The target is a DNA alkylation repair enzyme, or possibly one domain of it. Its binding site is a largely helical surface where exposed tryptophans and small nonpolar side chains lie among arginines and lysines.

Target sequence: MPSNVRTPRALAVGVCQKWAESENRWLRRAAAVSLIVPAKKGEFLEEAFRIADILFEDTGDLVQKGYGWLLNEESRKQRDEVFAYVQTKKQSMPRAALRYAIELMPQEMRREAMRKDWK

Starting minibinder, 90 residues: NPDIATEEEQEIFFELLEQLVRELADADSAGDSDEIVRLIKEWLKKAAKLPTEFKKHIRKFKAHFLFIANKDEEAYDKVEKAVDDYLASN

This is the structural model for those sequences.
């Protein structure tokens, strides 16, 4: 990121966090979607995880697939980091979001991510 | 009230936004700053046909457009102007 570009990144992140807390499901999904372009390049990794954390308890398919899509795109360049994130969340992560997030990973990683620990 | 979006109009707006994001991701990957500008301008023309309630969302989304255009100062300026012109229009 150019160090002299004053505010677009910081403003974009702030907007995403506010949208992720909206009562409007379309804005909650848009919080994740708005990061897709930089996520495809491996940028905004920590912000993507924060948005996924905020949206984690959303019960709606629309929103779950939204942050699932964000994690999917992030995994193109940040595969191991996204895999580690999923591994810490897999016990309670909605399966729609989980399947999307790992879709691009090798089969052995997808199998490991889908395996629940026995309790 | 023609200023307040219906549920259907909200769906249309956010579907248009998501389609734009997919196209911007491709243009950004290609390093095609002119295409980024073109896509945003065309999208704003479509948004102008929707209720003015959506201006508040586009005002907030402006930062994302500028971030995407930020690698090319001319593209950044054109995107900023296009969004500001849209926000100032009726």
């Amino acid at each position: 990121m150019p160090s002299n570009v004053r505010t677009p990144r910081a403003l974009a992140v702030g907007v995403c966090q506010k949208w992720a807390e909206s009562e409007n499901r379309w804005l909650r999904r848009a919080a994740a979607v708005s990061l897709i372009v930089p996520a495809k390049k491996g940028e905004f990794l920590e912000e993507a995880f924060r948005i996924a954390d905020i949206l984690f308890e959303d019960t709606g398919d629309l929103v779950q697939k939204g942050y699932g899509w964000l994690l999917n795109e992030e995994s193109r360049k940040q595969r191991d980091e996204v895999f580690a994130y999923v591994q810490t969340k897999k016990q309670s992560m909605p399966r729609a979001a989980l399947r999307y997030a790992i879709e691009l990973m090798p089969q052995e990683m997808r199998r490991e991510a889908m395996r629940k620990d026995w309790k | 009230n023609p200023d307040i979006a219906t549920e259907e109009e909200q769906e249309i707006f956010f579907e248009l936004l998501e389609q734009l994001v997919r196209e911007l991701a491709d243009a950004d990957s290609a390093g095609d700053s002119d295409e980024i500008v073109r896509l945003i301008k065309e999208w704003l023309k479509k948004a102008a046909k929707l209720p003015t309630e959506f201006k508040k969302h586009i005002r907030k989304f402006k930062a994302h457009f500028l971030f995407i255009a930020n690698k090319d100062e001319e593209a950044y300026d054109k995107v900023e102007k296009a969004v500001d012109d849209y926000l100032a229009s009726n």

Binder helix 1 runs past target W26, R29, V37 and K40, while helix 3 covers target P8, A12, V15 and F44. All structures are computer models, and all effects on binding are predicted from them rather than measured. Each design swaps binder residues in the parent sequence, meaning the best design up to that point.

According to the structural model, F14→H with F67→A greatly decreases binding. In the parent sequence, F14 lies against target W26, L27 and A30, and F67 against target P8, R9, P38 and F44. The variant cannot be placed reliably, so loss of nonpolar contact on both helices is only a plausible explanation.

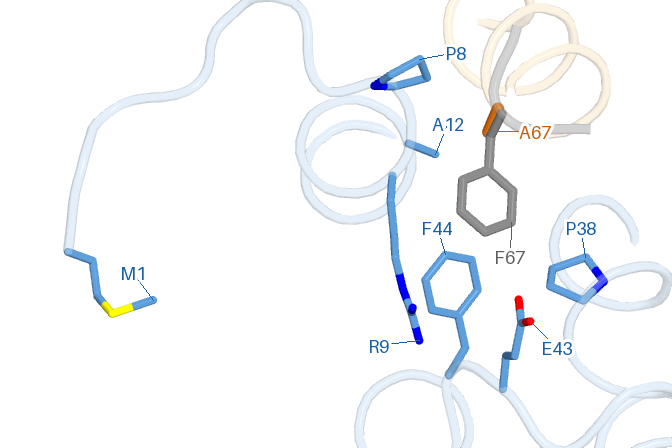
F67→A, with the old side chain in gray, the new one in orange, and target residues including P8, R9, P38 and F44 in blue. These views use one predicted model apiece and draw its polar contacts as dashes; the description keeps to bonds found in a majority of the models.

The design combining F14→H and H57→N is predicted to bind about as strongly as the parent sequence. H14 retains only target W26, and N57 grazes target W19 and L27, where H57 rested against L27. Thinner contact here seems tolerated, which points to F67→A as the likelier cause of the previous loss. Neither swap is kept.

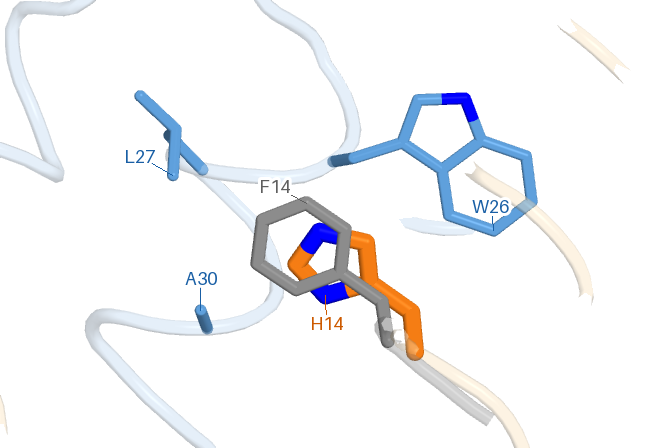
F14→H beside target W26, L27 and A30.

Taken as a pair, A25→L and F67→M may well leave predicted binding as tight as before. L25 reaches beyond target V37 to I36 and K40, and the flexible, nonpolar M67 trades target P8 for A12. Target K40 loses its salt bridge to binder D26 but gains a hydrogen bond from binder S29. These exchanges may cancel, and the parent sequence stands.

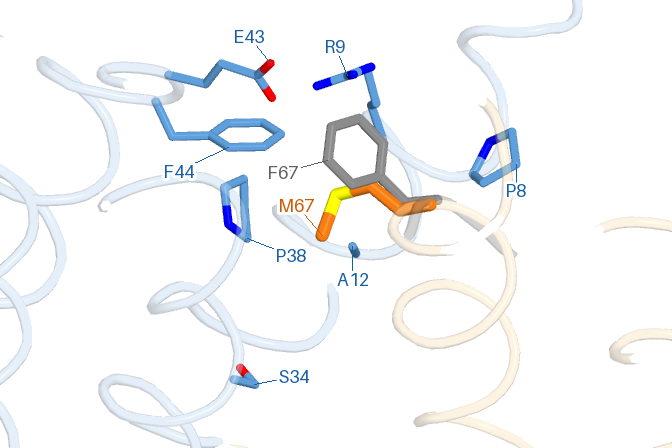
F67→M among target P8, R9, A12, P38 and F44.

In the model, N70→E increases binding. N70 has no steady target contact, and E70 only brushes target P8, so direct contacts do not explain the gain. Attraction between the new negative charge and nearby target R9 is one possibility. E70 enters the parent sequence.

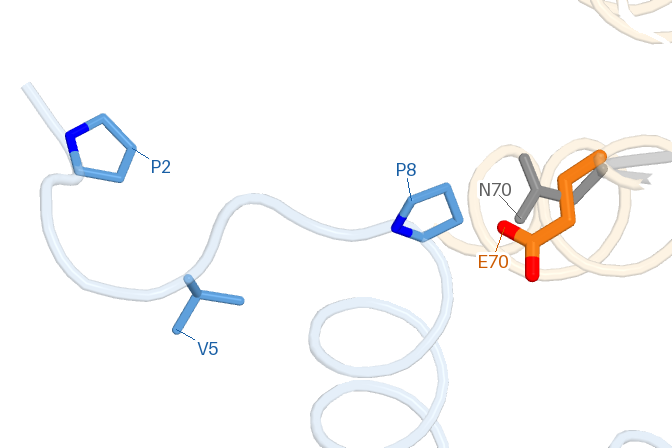
N70→E near target P2, V5 and P8.

It seems from the prediction that the A25→L, F61→Y design binds less strongly than the parent sequence. Y61 meets target W19 and S34 just as F61 does, while L25 again adds target I36 and K40 as binder D26 loses its salt bridge. That lost bridge or a poorly accommodated tyrosine hydroxyl could be responsible, and both swaps are dropped.

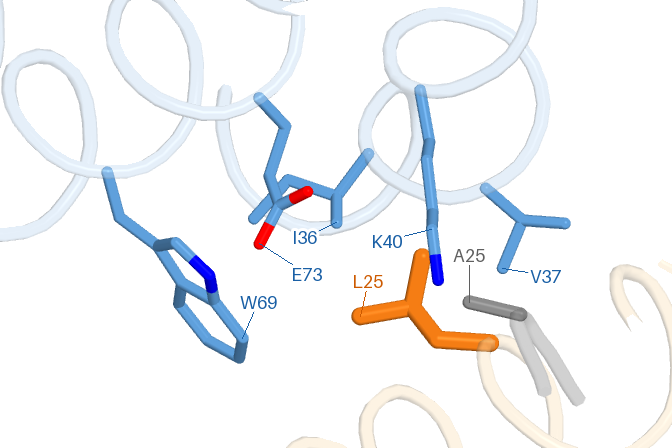
A25→L beside target I36, V37 and K40.

Taken together, E11→D and F67→H are expected to give far weaker binding. D11 stays against target W26 and adds a hydrogen bond to it, while binder E7 loses its own. H67 keeps the phenylalanine's partners and adds a hydrogen bond to target E43. A polar ring may be costly in this largely nonpolar patch, although neither swap is tested separately.

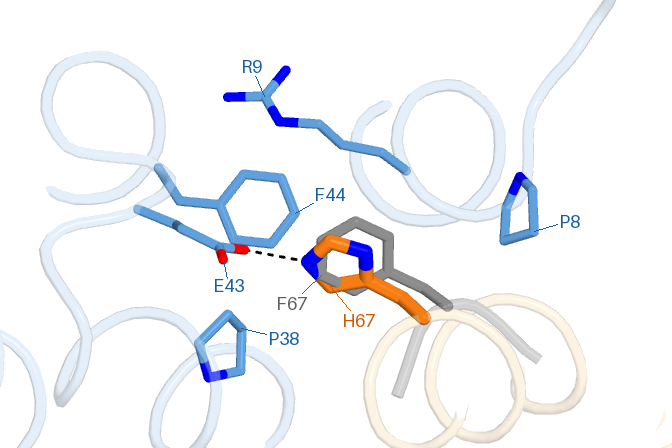
F67→H among target P8, R9, P38, E43 and F44.

According to the model, V21→M with A25→L leaves binding essentially unaffected. M21 adds target S34 to the valine's V33 and I36, and L25 extends from target V37 to I36, K40 and E73. Target K40 again exchanges binder D26 for S29. The extra bulk brings no evident benefit and is not carried forward.

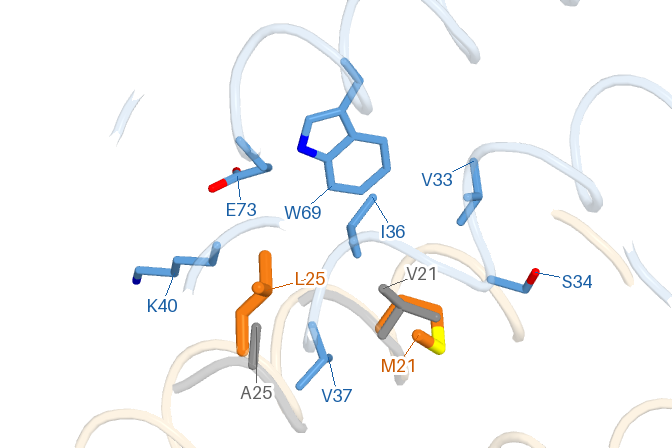
V21→M and A25→L along target V33, S34, I36, V37, K40 and E73.

The E18→K, D26→E design is predicted to bind much less strongly than the parent sequence. Binder E18 and D26 form salt bridges with target R29 and K40, respectively, and both bridges disappear. The binder shifts, leaving K18 against target L11 and V15 and E26 without a steady partner, and hydrogen bonds to target N24 and W26 are lost. Repulsion between the new lysine and target R29 may drive the shift.

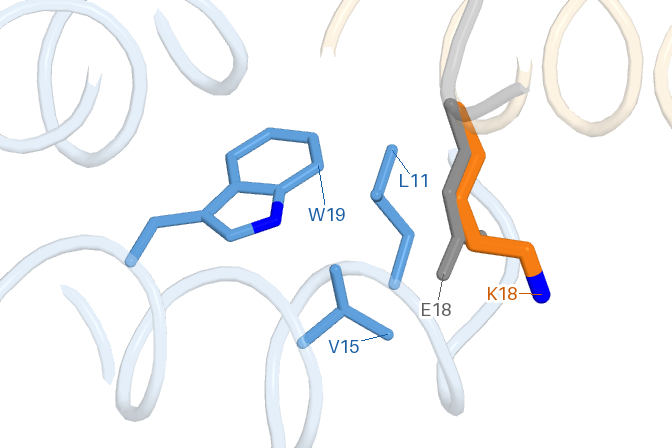
E18→K near target L11, V15 and W19, with the old binder laid onto the new pose.

As a pair, Q10→I and K71→Q are expected to loosen binding greatly. Q10 lies against target W26 and forms a hydrogen bond with target N24 that an isoleucine side chain cannot make. Replacing K71 removes a like charge near target K41, which in principle should help. The model finds no dependable placement, so the cause remains open.

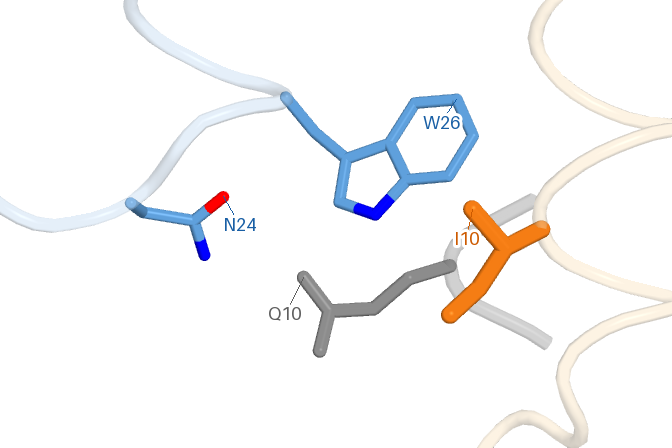
Q10→I beside target N24 and W26.

The model indicates that F14→M with A25→D sharply decreases binding. M14 keeps target W26 and A30 but exchanges L27 for R29. Position 25 gives up target V37 and takes over the salt bridge to target K40 from binder D26. The design may therefore lose aromatic and nonpolar contact while merely relocating a charge pair.

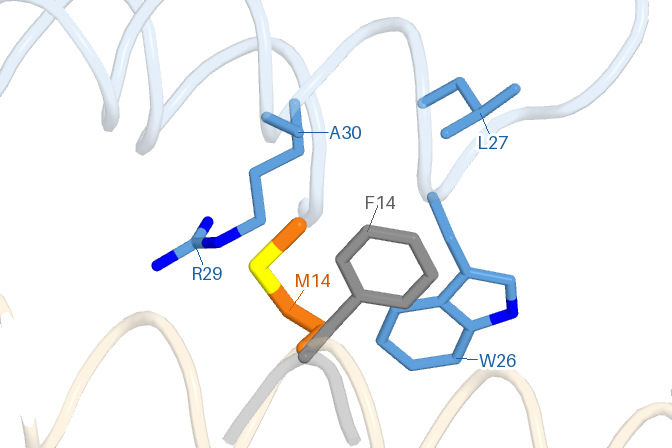
F14→M among target W26, L27, R29 and A30.

The L17→I, F67→W design appears, by prediction, to bind far less strongly than the parent sequence. Position 17 loses its faint contact with target A30, while W67 retains the phenylalanine's partners and adds target V37. These contacts do not explain the loss, though the large indole may crowd the patch, or the β-branched isoleucine may suit the helix poorly.

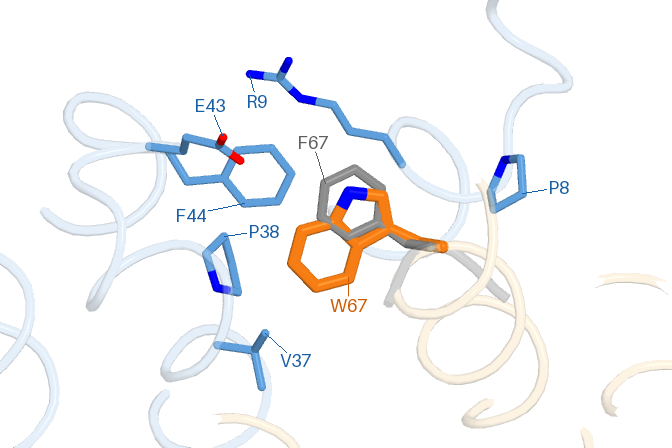
F67→W among target P8, R9, V37, P38 and F44.

Taken together, Q10→K and F14→Y give much weaker computed binding. K10 holds neither of the glutamine's contacts with target N24 and W26, and Y14 keeps target W26 and A30 but loses L27. A positive charge near this arginine-bearing stretch and a hydroxyl beside nonpolar residues could both contribute.

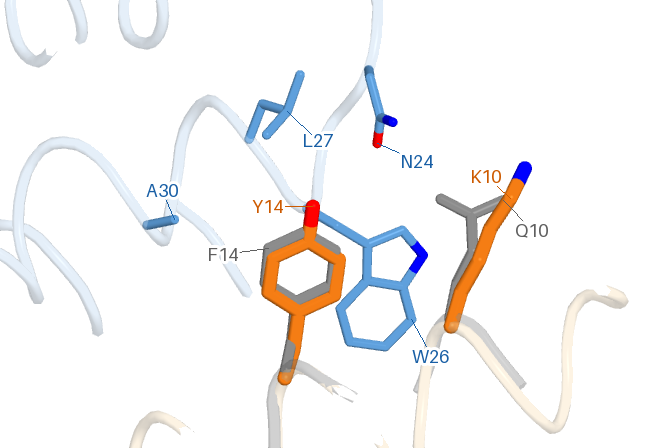
F14→Y and Q10→K beside target N24, W26, L27 and A30.

According to the structural model, L24→A greatly decreases binding. Leucine and alanine both only skim target V37, so the interface contacts offer no explanation. The larger side chain may instead support the binder's own helical packing. The parent sequence still differs from the start only by N70→E.

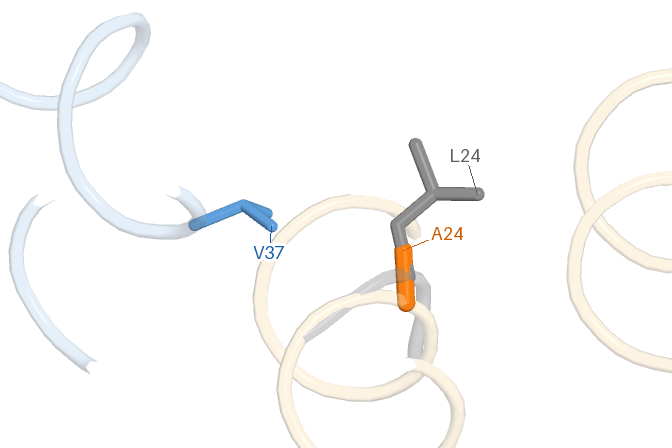
L24→A near target V37.

It seems from the model that the E18→Q, K60→Y design binds far less strongly than the parent sequence. Q18 stays against target W69, but the salt bridge to target R29 becomes a hydrogen bond. Y60 adds target W19 to the lysine's V15, while binder H64 loses target C16. The result fits a need for negative charge at position 18, though the tyrosine may share the blame.

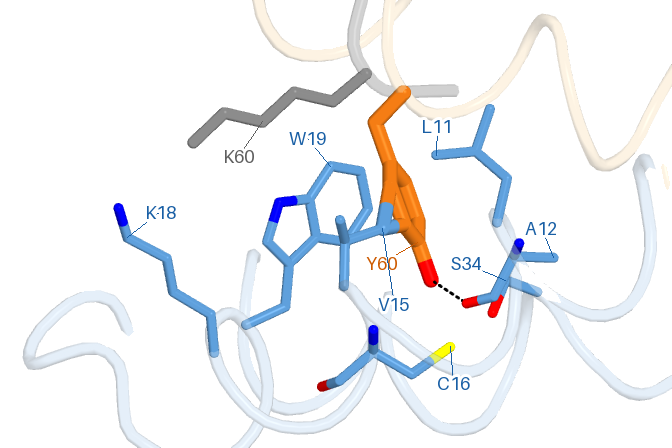
K60→Y near target V15, C16 and W19.

In combination, L24→M and F67→V are predicted to make binding much tighter. M24, like leucine, only grazes target V37, and V67 keeps target P8, R9 and F44 while releasing P38. Elsewhere, binder E70 gains a salt bridge to target R9, binder A63 meets target P8, and binder S29 hydrogen-bonds to target K40. The compact valine may let helix 3 settle more favorably, but its share cannot be separated from the methionine's. Both swaps join the parent sequence.

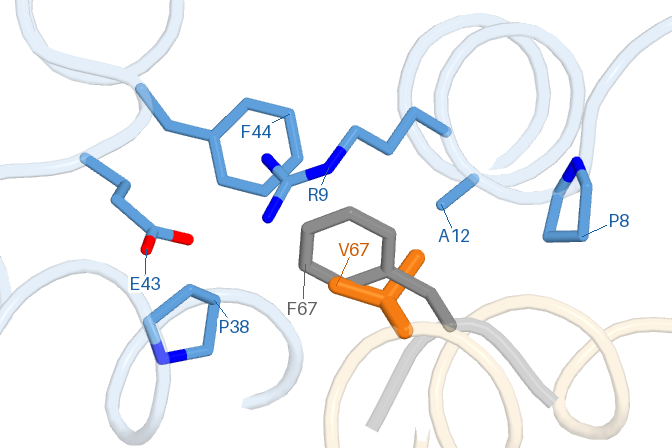
F67→V among target P8, R9, P38 and F44.

In the model, E18→D with A63→Y increases binding. The shorter D18 preserves the salt bridge to target R29 and, along with binder V21, gains contact with target W69. Y63 keeps target L11 and A12 and trades P8 for V15, while binder Q10 loses its hydrogen bond to target N24. Retained charge and broader nonpolar coverage may together explain the gain, and both swaps are kept.

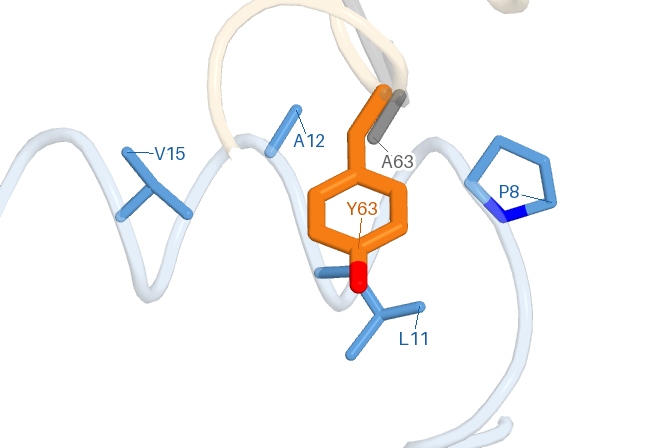
A63→Y beside target P8, L11, A12 and V15.

The best design overall carries E18→D, L24→M, A63→Y, F67→V and N70→E. Its interface is modelled with confidence, and it is predicted to bind far more strongly than the starting sequence.

Final sequence: NPDIATEEEQEIFFELLDQLVREMADADSAGDSDEIVRLIKEWLKKAAKLPTEFKKHIRKFKYHFLVIAEKDEEAYDKVEKAVDDYLASN

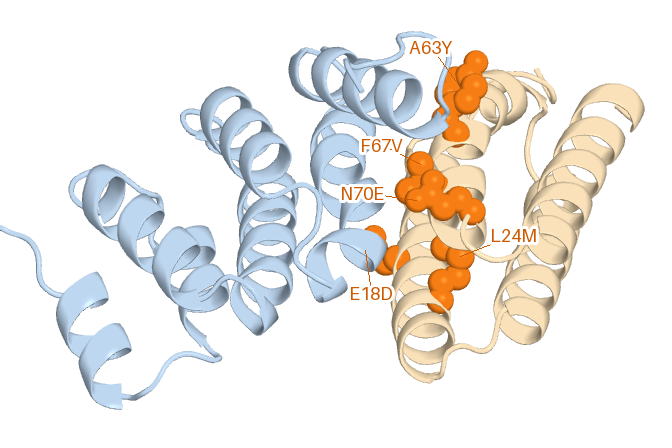
The final complex, with the target in pale blue, the binder in pale orange, and side chains that differ from the start as orange spheres.

For this target, the predictions favor nonpolar contacts flanked by acidic side chains. Binder E7, D18, D26, D28 and E70 pair with target R25, R29, K40, K41 and R9, respectively. On helix 1, the preferred design has Q10 and F14 against target W26, with histidine tolerated at 14 in one pairing, and a long nonpolar side chain at 24. On helix 3, it has tyrosine at 63 over target L11, A12 and V15, and a compact nonpolar valine at 67. Binder H64, never varied, hydrogen-bonds to target S34 and the backbone of A12.

The predictions argue against alanine at binder position 24 and show no gain from designs that enlarge position 25. They also disfavor designs that remove the negative charge at 18, put isoleucine or lysine at 10, methionine or tyrosine at 14, or alanine, histidine or tryptophan at 67. Only N70→E and L24→A are tested singly, so the other preferences remain inferences from paired swaps.